The target was large ribosomal subunit protein bL21 from Planctomycetota.

Target sequence: MYAIVRLGNHQFRAEKGETFAVDSLPNTKPGGTLEVTDVLFTANGADVKVGTPTVKGAKVVLEIIRDQKGKKVRFTKFDRTDNYRRKLGHRQTQTLVRVKDIVV

Starting binder sequence: SEEIEEYIDYIVEFIVTYLPTELDPSQLISFLKKFVDEHGVGKSEVNELEKEADSLSKEEFLEKFKKNFKKILKKALENNQ

Here is the predicted structure of the unmutated complex.
């Protein structure tokens, strides 16, 4: 059984026990949980529900594993290398989550 | 409008990838009939697909399923404004 959920501006496929990284979630801590009700689609074999826009009564429970850094952003040009090297130390922050449960 | 169309395209493409691995054409038609009954739109699109099902190859059926489901889902979303 799996679901498609919307978190922020992105959609994610959720299947129990799987992990995925999302943009940083405010007010979350490792070991905490998050309930997502923006469920767009659920499938359990042939039992399929499509949201209009959300599947009523469905939720996905996420366990917060940790915050982590994403890929580095690079700014490189011949004439400005020193300034851009200092800025290229930035990385986007992500939150790693695990699908704990899918409730339909 | 644009957000609704992007949603429709995303979900329909995912469903067309997923459902044919689990359901044959008659089961896909049953899925559409249940969806139409639940939302009150798209009966003519499902009836037309059902009439053509026996004369279509599997690839032709899935292409028409995709087109008809896009129309049905769009109508359902517009009615739920």
């Amino acid at each position: 059984m799996y679901a498609i959920v919307r978190l922020g501006n992105h959609q994610f496929r959720a299947e129990k026990g799987e992990t995925f990284a999302v943009d940083s979630l405010p007010n979350t801590k490792p070991g905490g949980t998050l309930e997502v009700t923006d469920v767009l689609f659920t499938a359990n074999g042939a039992d399929v529900k499509v949201g209009t826009p959300t599947v009523k009564g469905a939720k996905v429970v996420l366990e917060i594993i940790r915050d982590q850094k994403g890929k580095k952003v690079r700014f490189t040009k011949f004439d400005r290398t020193d300034n851009y090297r200092r800025k290229l130390g930035h990385r986007q922050t992500q939150t790693l989550v695990r699908v704990k449960d899918i409730v339909v | 409008s644009e957000e609704i169309e992007e949603y429709i395209d995303y979900i329909v493409e995912f469903i067309v990838t997923y459902l044919p691995t689990e359901l044959d054409p008659s089961q896909l038609i049953s899925f559409l009939k249940k969806f139409v009954d639940e939302h009150g739109v798209g009966k003519s699109e499902v009836n037309e697909l059902e009439k053509e099902a026996d004369s279509l190859s599997k690839e032709e059926f899935l292409e028409k399923f995709k087109k008809n489901f896009k129309k049905i889902l769009k109508k359902a979303l517009e009615n739920n404004q």

All structures and binding outcomes below were computational predictions, not experimental measurements.

## Design 1: F14E

F14E, in the binder's first helix, improved predicted binding. The starting binder could not be placed reliably on the target. Now Glu14 hydrogen-bonded to target Tyr2 and lay against Tyr2, Ile4 and Phe41. A carboxylate can accept a hydrogen bond where phenylalanine cannot, which may have helped settle the helix. This design became the incumbent.

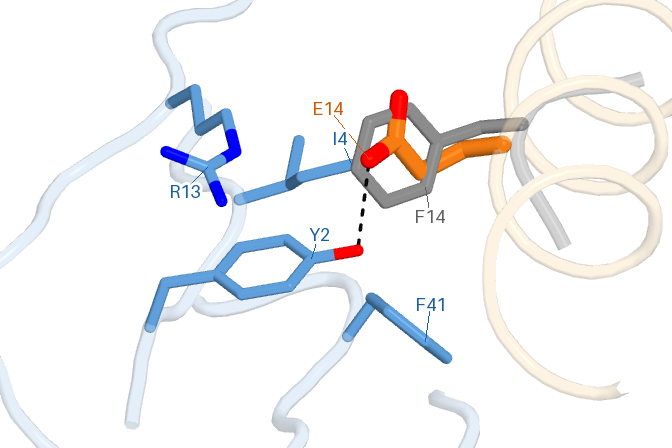
F14E near target Tyr2, Ile4 and Phe41, with the old side chain in gray, the new in orange and target residues in blue. Here and below, any dashes link polar atoms that lie close in one sampled model; the text follows the consensus of the predictions, so the two can differ.

## Design 2: Y10F and I11L

With Y10F and I11L in helix 1, predicted affinity was lower. Binder Tyr10 had rested on target Ile4 and Gln11, and binder Ile11 on target Leu40; afterwards the complex had no dependable arrangement. The lost hydroxyl or the shifted branching could have been responsible, and neither change was kept.

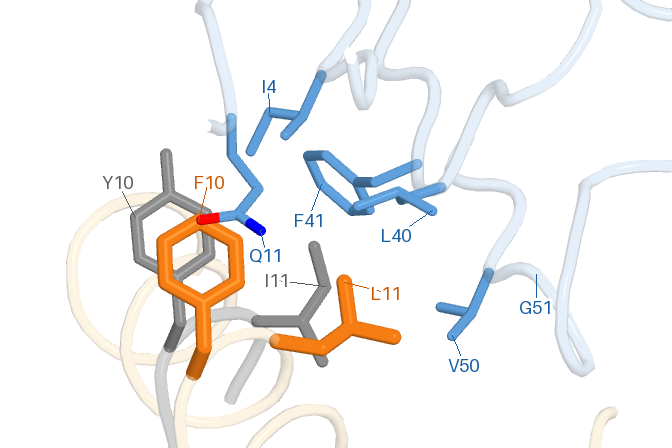
Y10F and I11L near target Ile4, Gln11, Leu40 and Phe41.

## Design 3: I15L and F31W

I15L and F31W made the modelled interaction much stronger. In helix 1, Leu15 kept isoleucine's contact with target Phe41 but gave up Val50. In helix 2, Phe31 had touched target Val48, whereas Trp31 covered Val50 and hydrogen-bonded to the Val48 backbone. An indole offers both a broad nonpolar face and an NH donor, a plausible match for this strand, although neither change was tested alone. Both entered the incumbent.

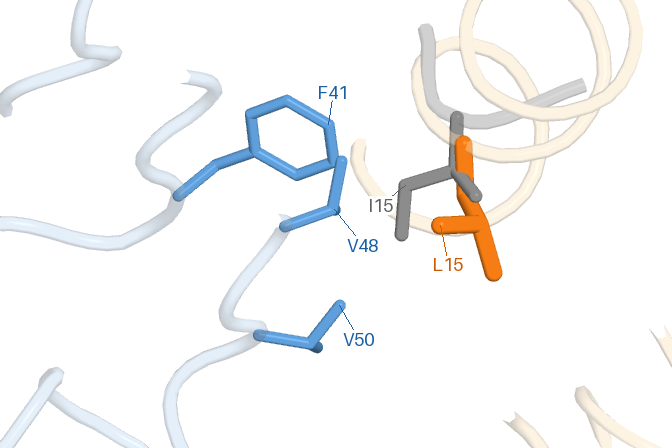
I15L near target Phe41, Val48 and Val50.

## Design 4: Y18F

Predicted binding was reduced by Y18F in helix 1. The ring still sat against target Tyr2, Ala43, Gly45 and Val48, but without its hydroxyl it lost the hydrogen bond to the Gly45 backbone. That link to the target loop probably mattered, and Tyr18 stayed.

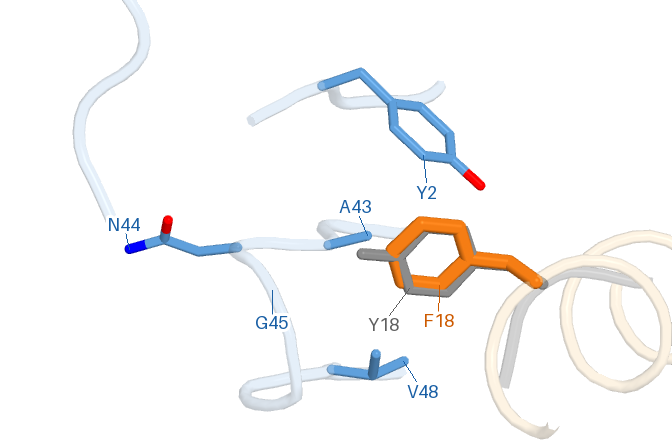
Y18F near target Tyr2, Ala43, Gly45 and Val48.

## Design 5: Y18F and F69D

Combining Y18F with F69D gave much lower predicted affinity. The Gly45 hydrogen bond was again missing. In helix 4, Asp69 lost phenylalanine's contact with target Val50, and binder Phe35 left target Thr52; new nonpolar contacts elsewhere did not compensate. The drop exceeded that of Y18F alone, suggesting that a short, charged side chain suited position 69 poorly. The pair was dropped.

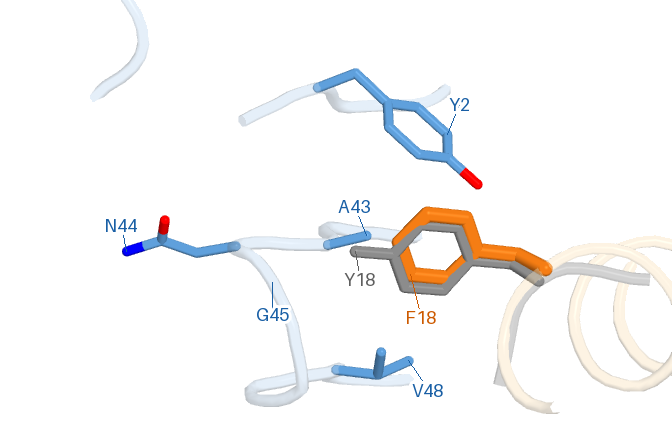
Y18F near target Tyr2, Ala43, Gly45 and Val48.

## Design 6: Y7F and E14H

Y7F and E14H, both in helix 1, left predicted binding essentially unchanged. Phe7 lost tyrosine's hydrogen bonds to the backbone of target Gly51 and Pro53, but stayed on Leu40 and leaned against Pro53. His14 reproduced glutamate's contacts, including the hydrogen bond to target Tyr2, so that role apparently did not require a negative charge. The incumbent stood.

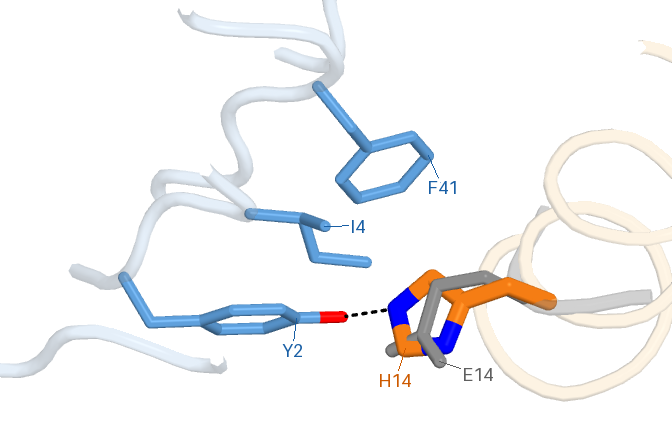
E14H near target Tyr2, Ile4 and Phe41.

## Design 7: I11Y and L77W

The modelled interaction became much weaker with I11Y and L77W. Binder Tyr11 kept target Leu40, traded Phe41 for Val50 and Gly51, and hydrogen-bonded to the Pro53 backbone. In helix 4, Trp77 touched target Thr52 and Pro53 as leucine had, while binder Phe35 lost Thr52. The larger rings may have crowded the interface despite the added hydrogen bond. Both were discarded.

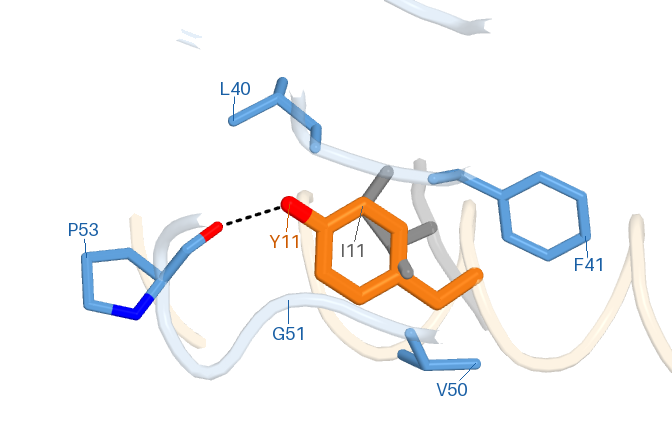
I11Y near target Leu40, Phe41, Val50, Gly51 and Pro53.

## Design 8: Y18H and E22V

Y18H together with E22V lowered predicted affinity. His18 preserved the hydrogen bond to target Gly45 and the contact with Ala43, but its smaller ring no longer reached Tyr2 or Val48. Further along helix 1, Val22 met target Gly45 and Ala46 just as glutamate had. Thinner coverage at position 18 was a possible cause, though not an isolated one. The incumbent remained.

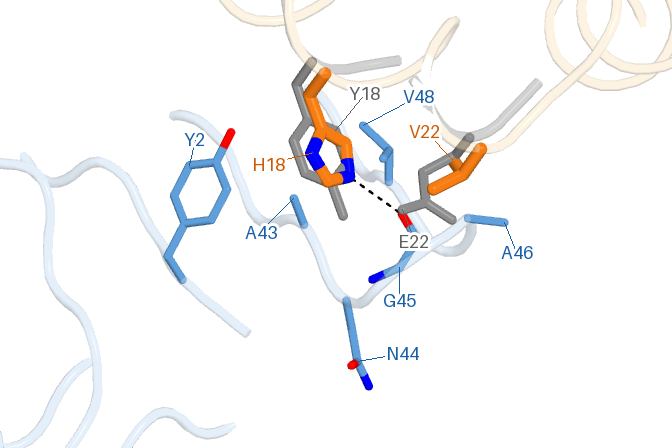
Y18H and E22V near target Tyr2, Ala43, Gly45, Ala46 and Val48.

## Design 9: Y18H and H39N

When Y18H was paired with H39N, predicted binding was about the same. His18 again held the bond to target Gly45 while losing Tyr2 and Val48. In helix 2, Asn39 hydrogen-bonded to target Thr52, which histidine had only touched. This bond, or new contacts from binder Leu23 to target Ala46 and binder Trp31 to target Val48, may have offset the smaller ring. Neither change was adopted.

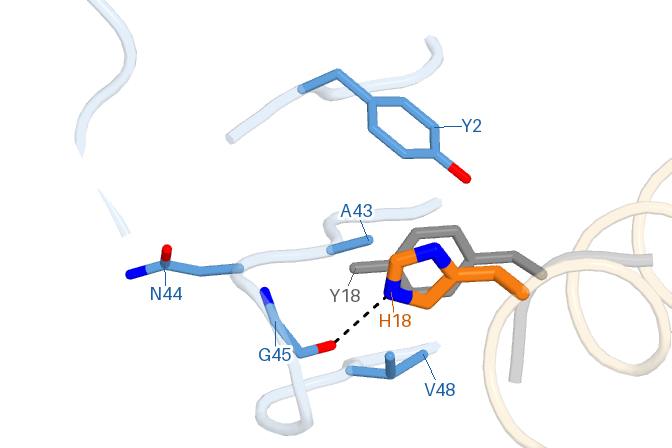
Y18H near target Tyr2, Ala43, Gly45 and Val48.

## Design 10: F69L and N80L

F69L and N80L, both in helix 4, sharply reduced predicted binding. Leu69 did not maintain the contact with target Val50. Leu80 still touched target Thr52, but could not replace asparagine's hydrogen bonds to its backbone and side chain. Binder Leu73 and Ala76 also lost their contacts, suggesting that the helix had loosened its hold. The pair was rejected.

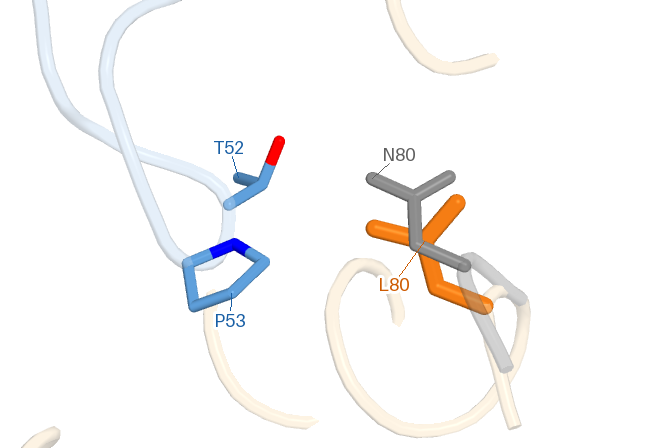
N80L near target Thr52 and Pro53.

## Design 11: Y7W and L73V

Predicted affinity was far lower after Y7W and L73V. Trp7 spread over target Leu40, Pro53 and Thr54 without tyrosine's backbone hydrogen bonds, and the shorter Val73 in helix 4 fell away from target Val50. Binder Glu3 gained a salt bridge to target Arg6, but binder Glu22 and Phe35 lost contacts. Either the added or the removed bulk could have disturbed the fit, and neither change was retained.

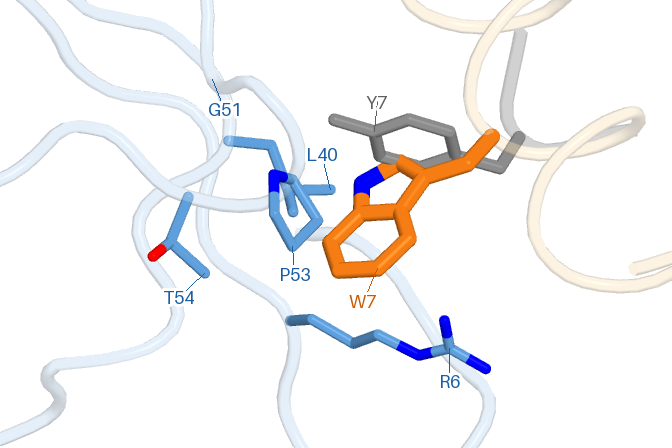
Y7W near target Leu40, Gly51, Pro53 and Thr54.

## Design 12: E22N

E22N weakened the modelled interaction. Glu22 had lain along target Gly45 and Ala46, whereas Asn22 reached only Gly45. Binder Leu23 picked up Ala46, yet the shorter, polar amide seemed a poorer match for this small nonpolar patch. Glu22 was kept.

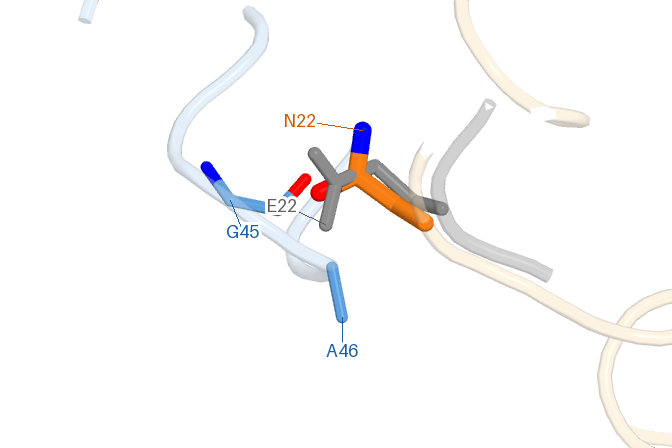
E22N near target Gly45 and Ala46.

## Design 13: V12T and K74R

V12T in helix 1 and K74R in helix 4 gave higher predicted affinity. Neither position made lasting contact with the target before or after. Elsewhere, binder Trp31 gained contact with target Val48 and binder Leu73 eased off target Val50. These contacts did not explain the gain, which may have arisen within the binder. This design became the incumbent.

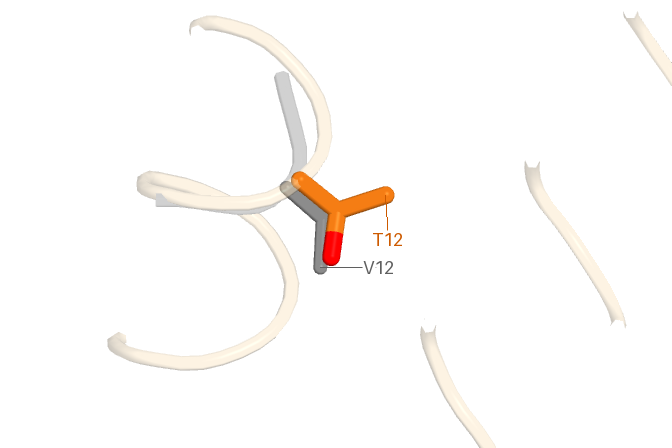
V12T, with no target residue close enough to be drawn.

## Design 14: E22V and G42S

With E22V and G42S, predicted binding was effectively unchanged. Val22 kept the contacts with target Gly45 and Ala46, and position 42, in a binder loop, stayed clear of the interface. Together with E22N, this suggested that covering the target loop mattered more than charge at position 22. The incumbent was not replaced.

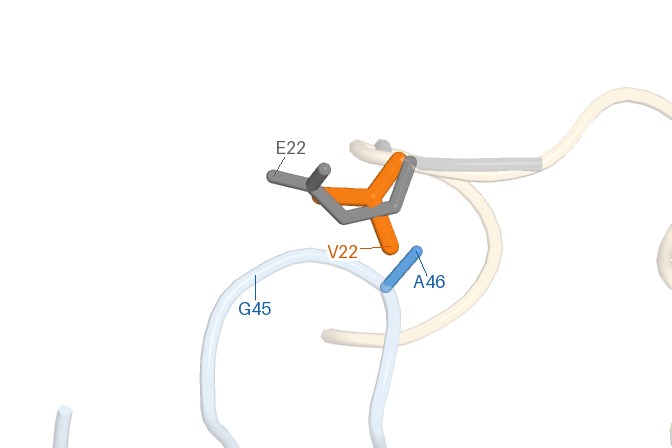
E22V near target Gly45 and Ala46.

## Design 15: Y7F and Y18Q

Y7F combined with Y18Q reduced predicted binding. Phe7 again exchanged its backbone hydrogen bonds for nonpolar contact with target Pro53. Gln18 hydrogen-bonded to target Tyr2 and touched Phe41 and Ala43, but abandoned Gly45 and Val48. Since Y7F had been tolerated in design 6, losing the grip on the Gly45 loop was the likelier cause. Both changes were dropped.

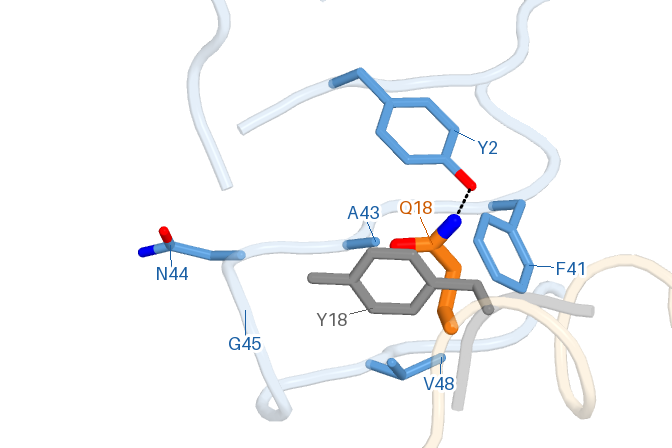
Y18Q near target Tyr2, Phe41, Ala43, Gly45 and Val48.

## Design 16: Y7S and L73T

Y7S and L73T left the modelled interaction far weaker. Ser7 only grazed target Arg6, Gln11 and Leu40, and lost the hydrogen bonds to Gly51 and Pro53. Position 73 was marginal to the interface both before and after. Removing the ring at position 7 probably contributed, though threonine could also have unsettled helix 4. The incumbent was retained.

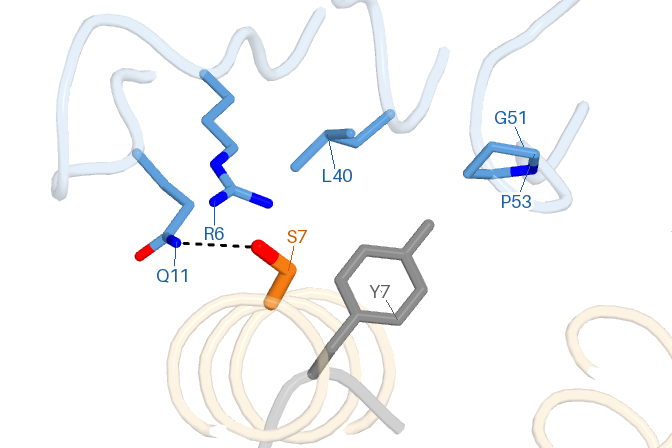
Y7S near target Arg6, Gln11, Leu40, Gly51 and Pro53.

## Design 17: H39N

H39N alone made no real difference to predicted affinity. Asn39 again replaced histidine's contact with target Thr52 by a hydrogen bond. An exposed bond competes with water, which may be why it added nothing evident. His39 stayed.

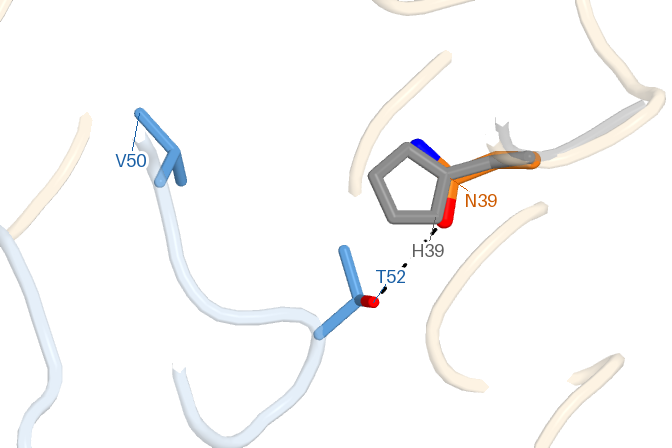
H39N near target Val50 and Thr52.

## Design 18: Y18H and F35M

Predicted affinity fell with Y18H and F35M. His18 retained target Tyr2, Ala43 and the Gly45 hydrogen bond, but not Val48. In helix 2, the flexible Met35 lost the hold that phenylalanine had on target Val50 and Thr52. As Y18H had been tolerated in design 9, the missing Phe35 ring was a reasonable suspect. Neither change was carried forward.

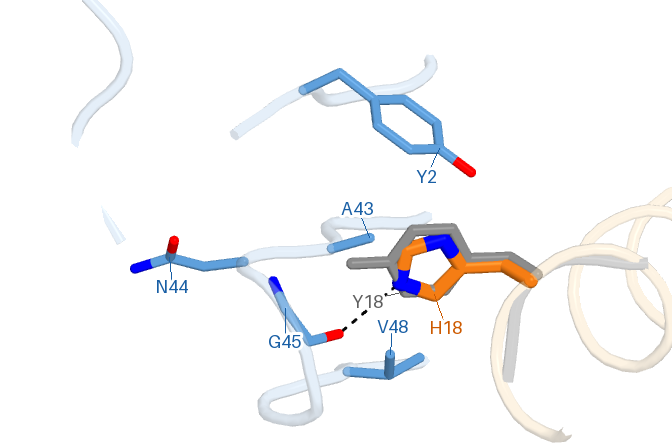
Y18H near target Tyr2, Ala43, Gly45 and Val48.

## Design 19: Y7F and F69I

Y7F with F69I produced a weaker modelled interaction. Phe7 touched target Leu40 and Pro53 without the backbone bonds. Ile69, like aspartate and leucine before it, failed to hold target Val50, and binder Trp31 lost its hydrogen bond to target Val48. The pattern suggested that position 69 needed phenylalanine's reach and shape. The incumbent stood.

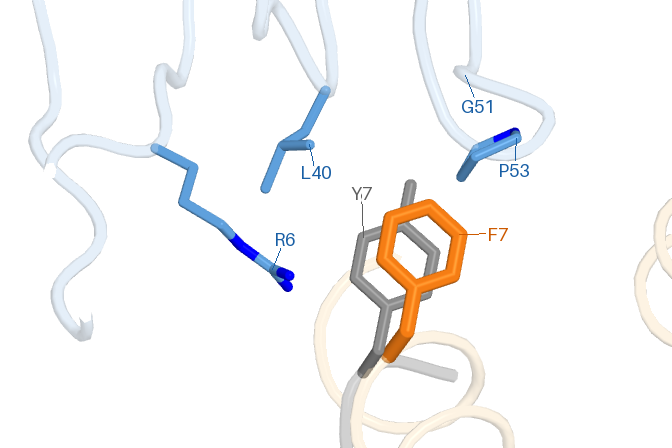
Y7F near target Leu40, Gly51 and Pro53.

## The resulting binder

Design 13 was the best overall, carrying V12T, F14E, I15L, F31W and K74R. Its predicted binding was much improved over the start, and its interface was modelled with confidence.

Final binder sequence: SEEIEEYIDYITEELVTYLPTELDPSQLISWLKKFVDEHGVGKSEVNELEKEADSLSKEEFLEKFKKNFKKILRKALENNQ

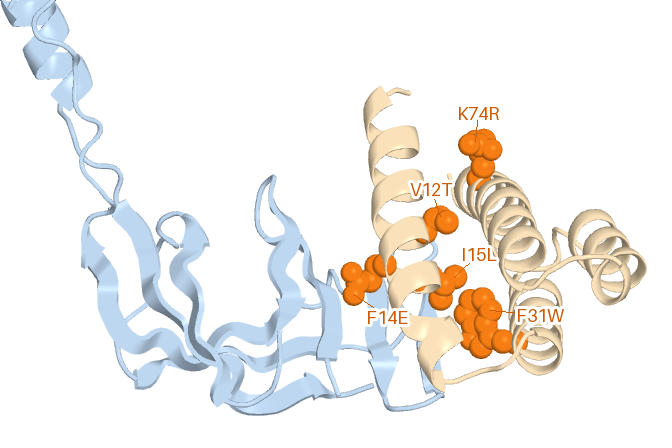
The final complex, with the target in pale blue, the binder in pale orange and side chains that differ from the start as orange spheres.

## What the predictions favored

The predictions favored nonpolar cover for the target's strands, supported by well-placed hydrogen bonds. In binder helix 1, this meant Tyr10, Ile11 and Leu15 over target Ile4, Leu40 and Phe41, and glutamate or histidine at position 14 to bond with target Tyr2. Position 7 suited tyrosine, with phenylalanine tolerated once. Tyr18 combined broad contact with a bond to the target Gly45 backbone, histidine being an inconsistent substitute. Glutamate or valine at position 22 covered target Gly45 and Ala46.

From helices 2 and 4, the favored arrangement gathered the aromatic rings of Trp31, Phe35 and Phe69 around target Val50, with Trp31 also bonding to the Val48 backbone. Target Thr52 was met by binder Ala76, Leu77, the hydrogen-bonding Asn80, and histidine or asparagine at position 39.

The predictions argued against removing the Tyr18 hydroxyl or placing asparagine at position 22. Less certainly, because the changes came in pairs, they disfavored losing the rings at 35 and 69, serine or tryptophan at 7, bulkier residues at 11 and 77, smaller ones at 73, and leucine at 80. An extra hydrogen bond or salt bridge did not ensure higher predicted affinity, particularly when existing nonpolar contacts were lost.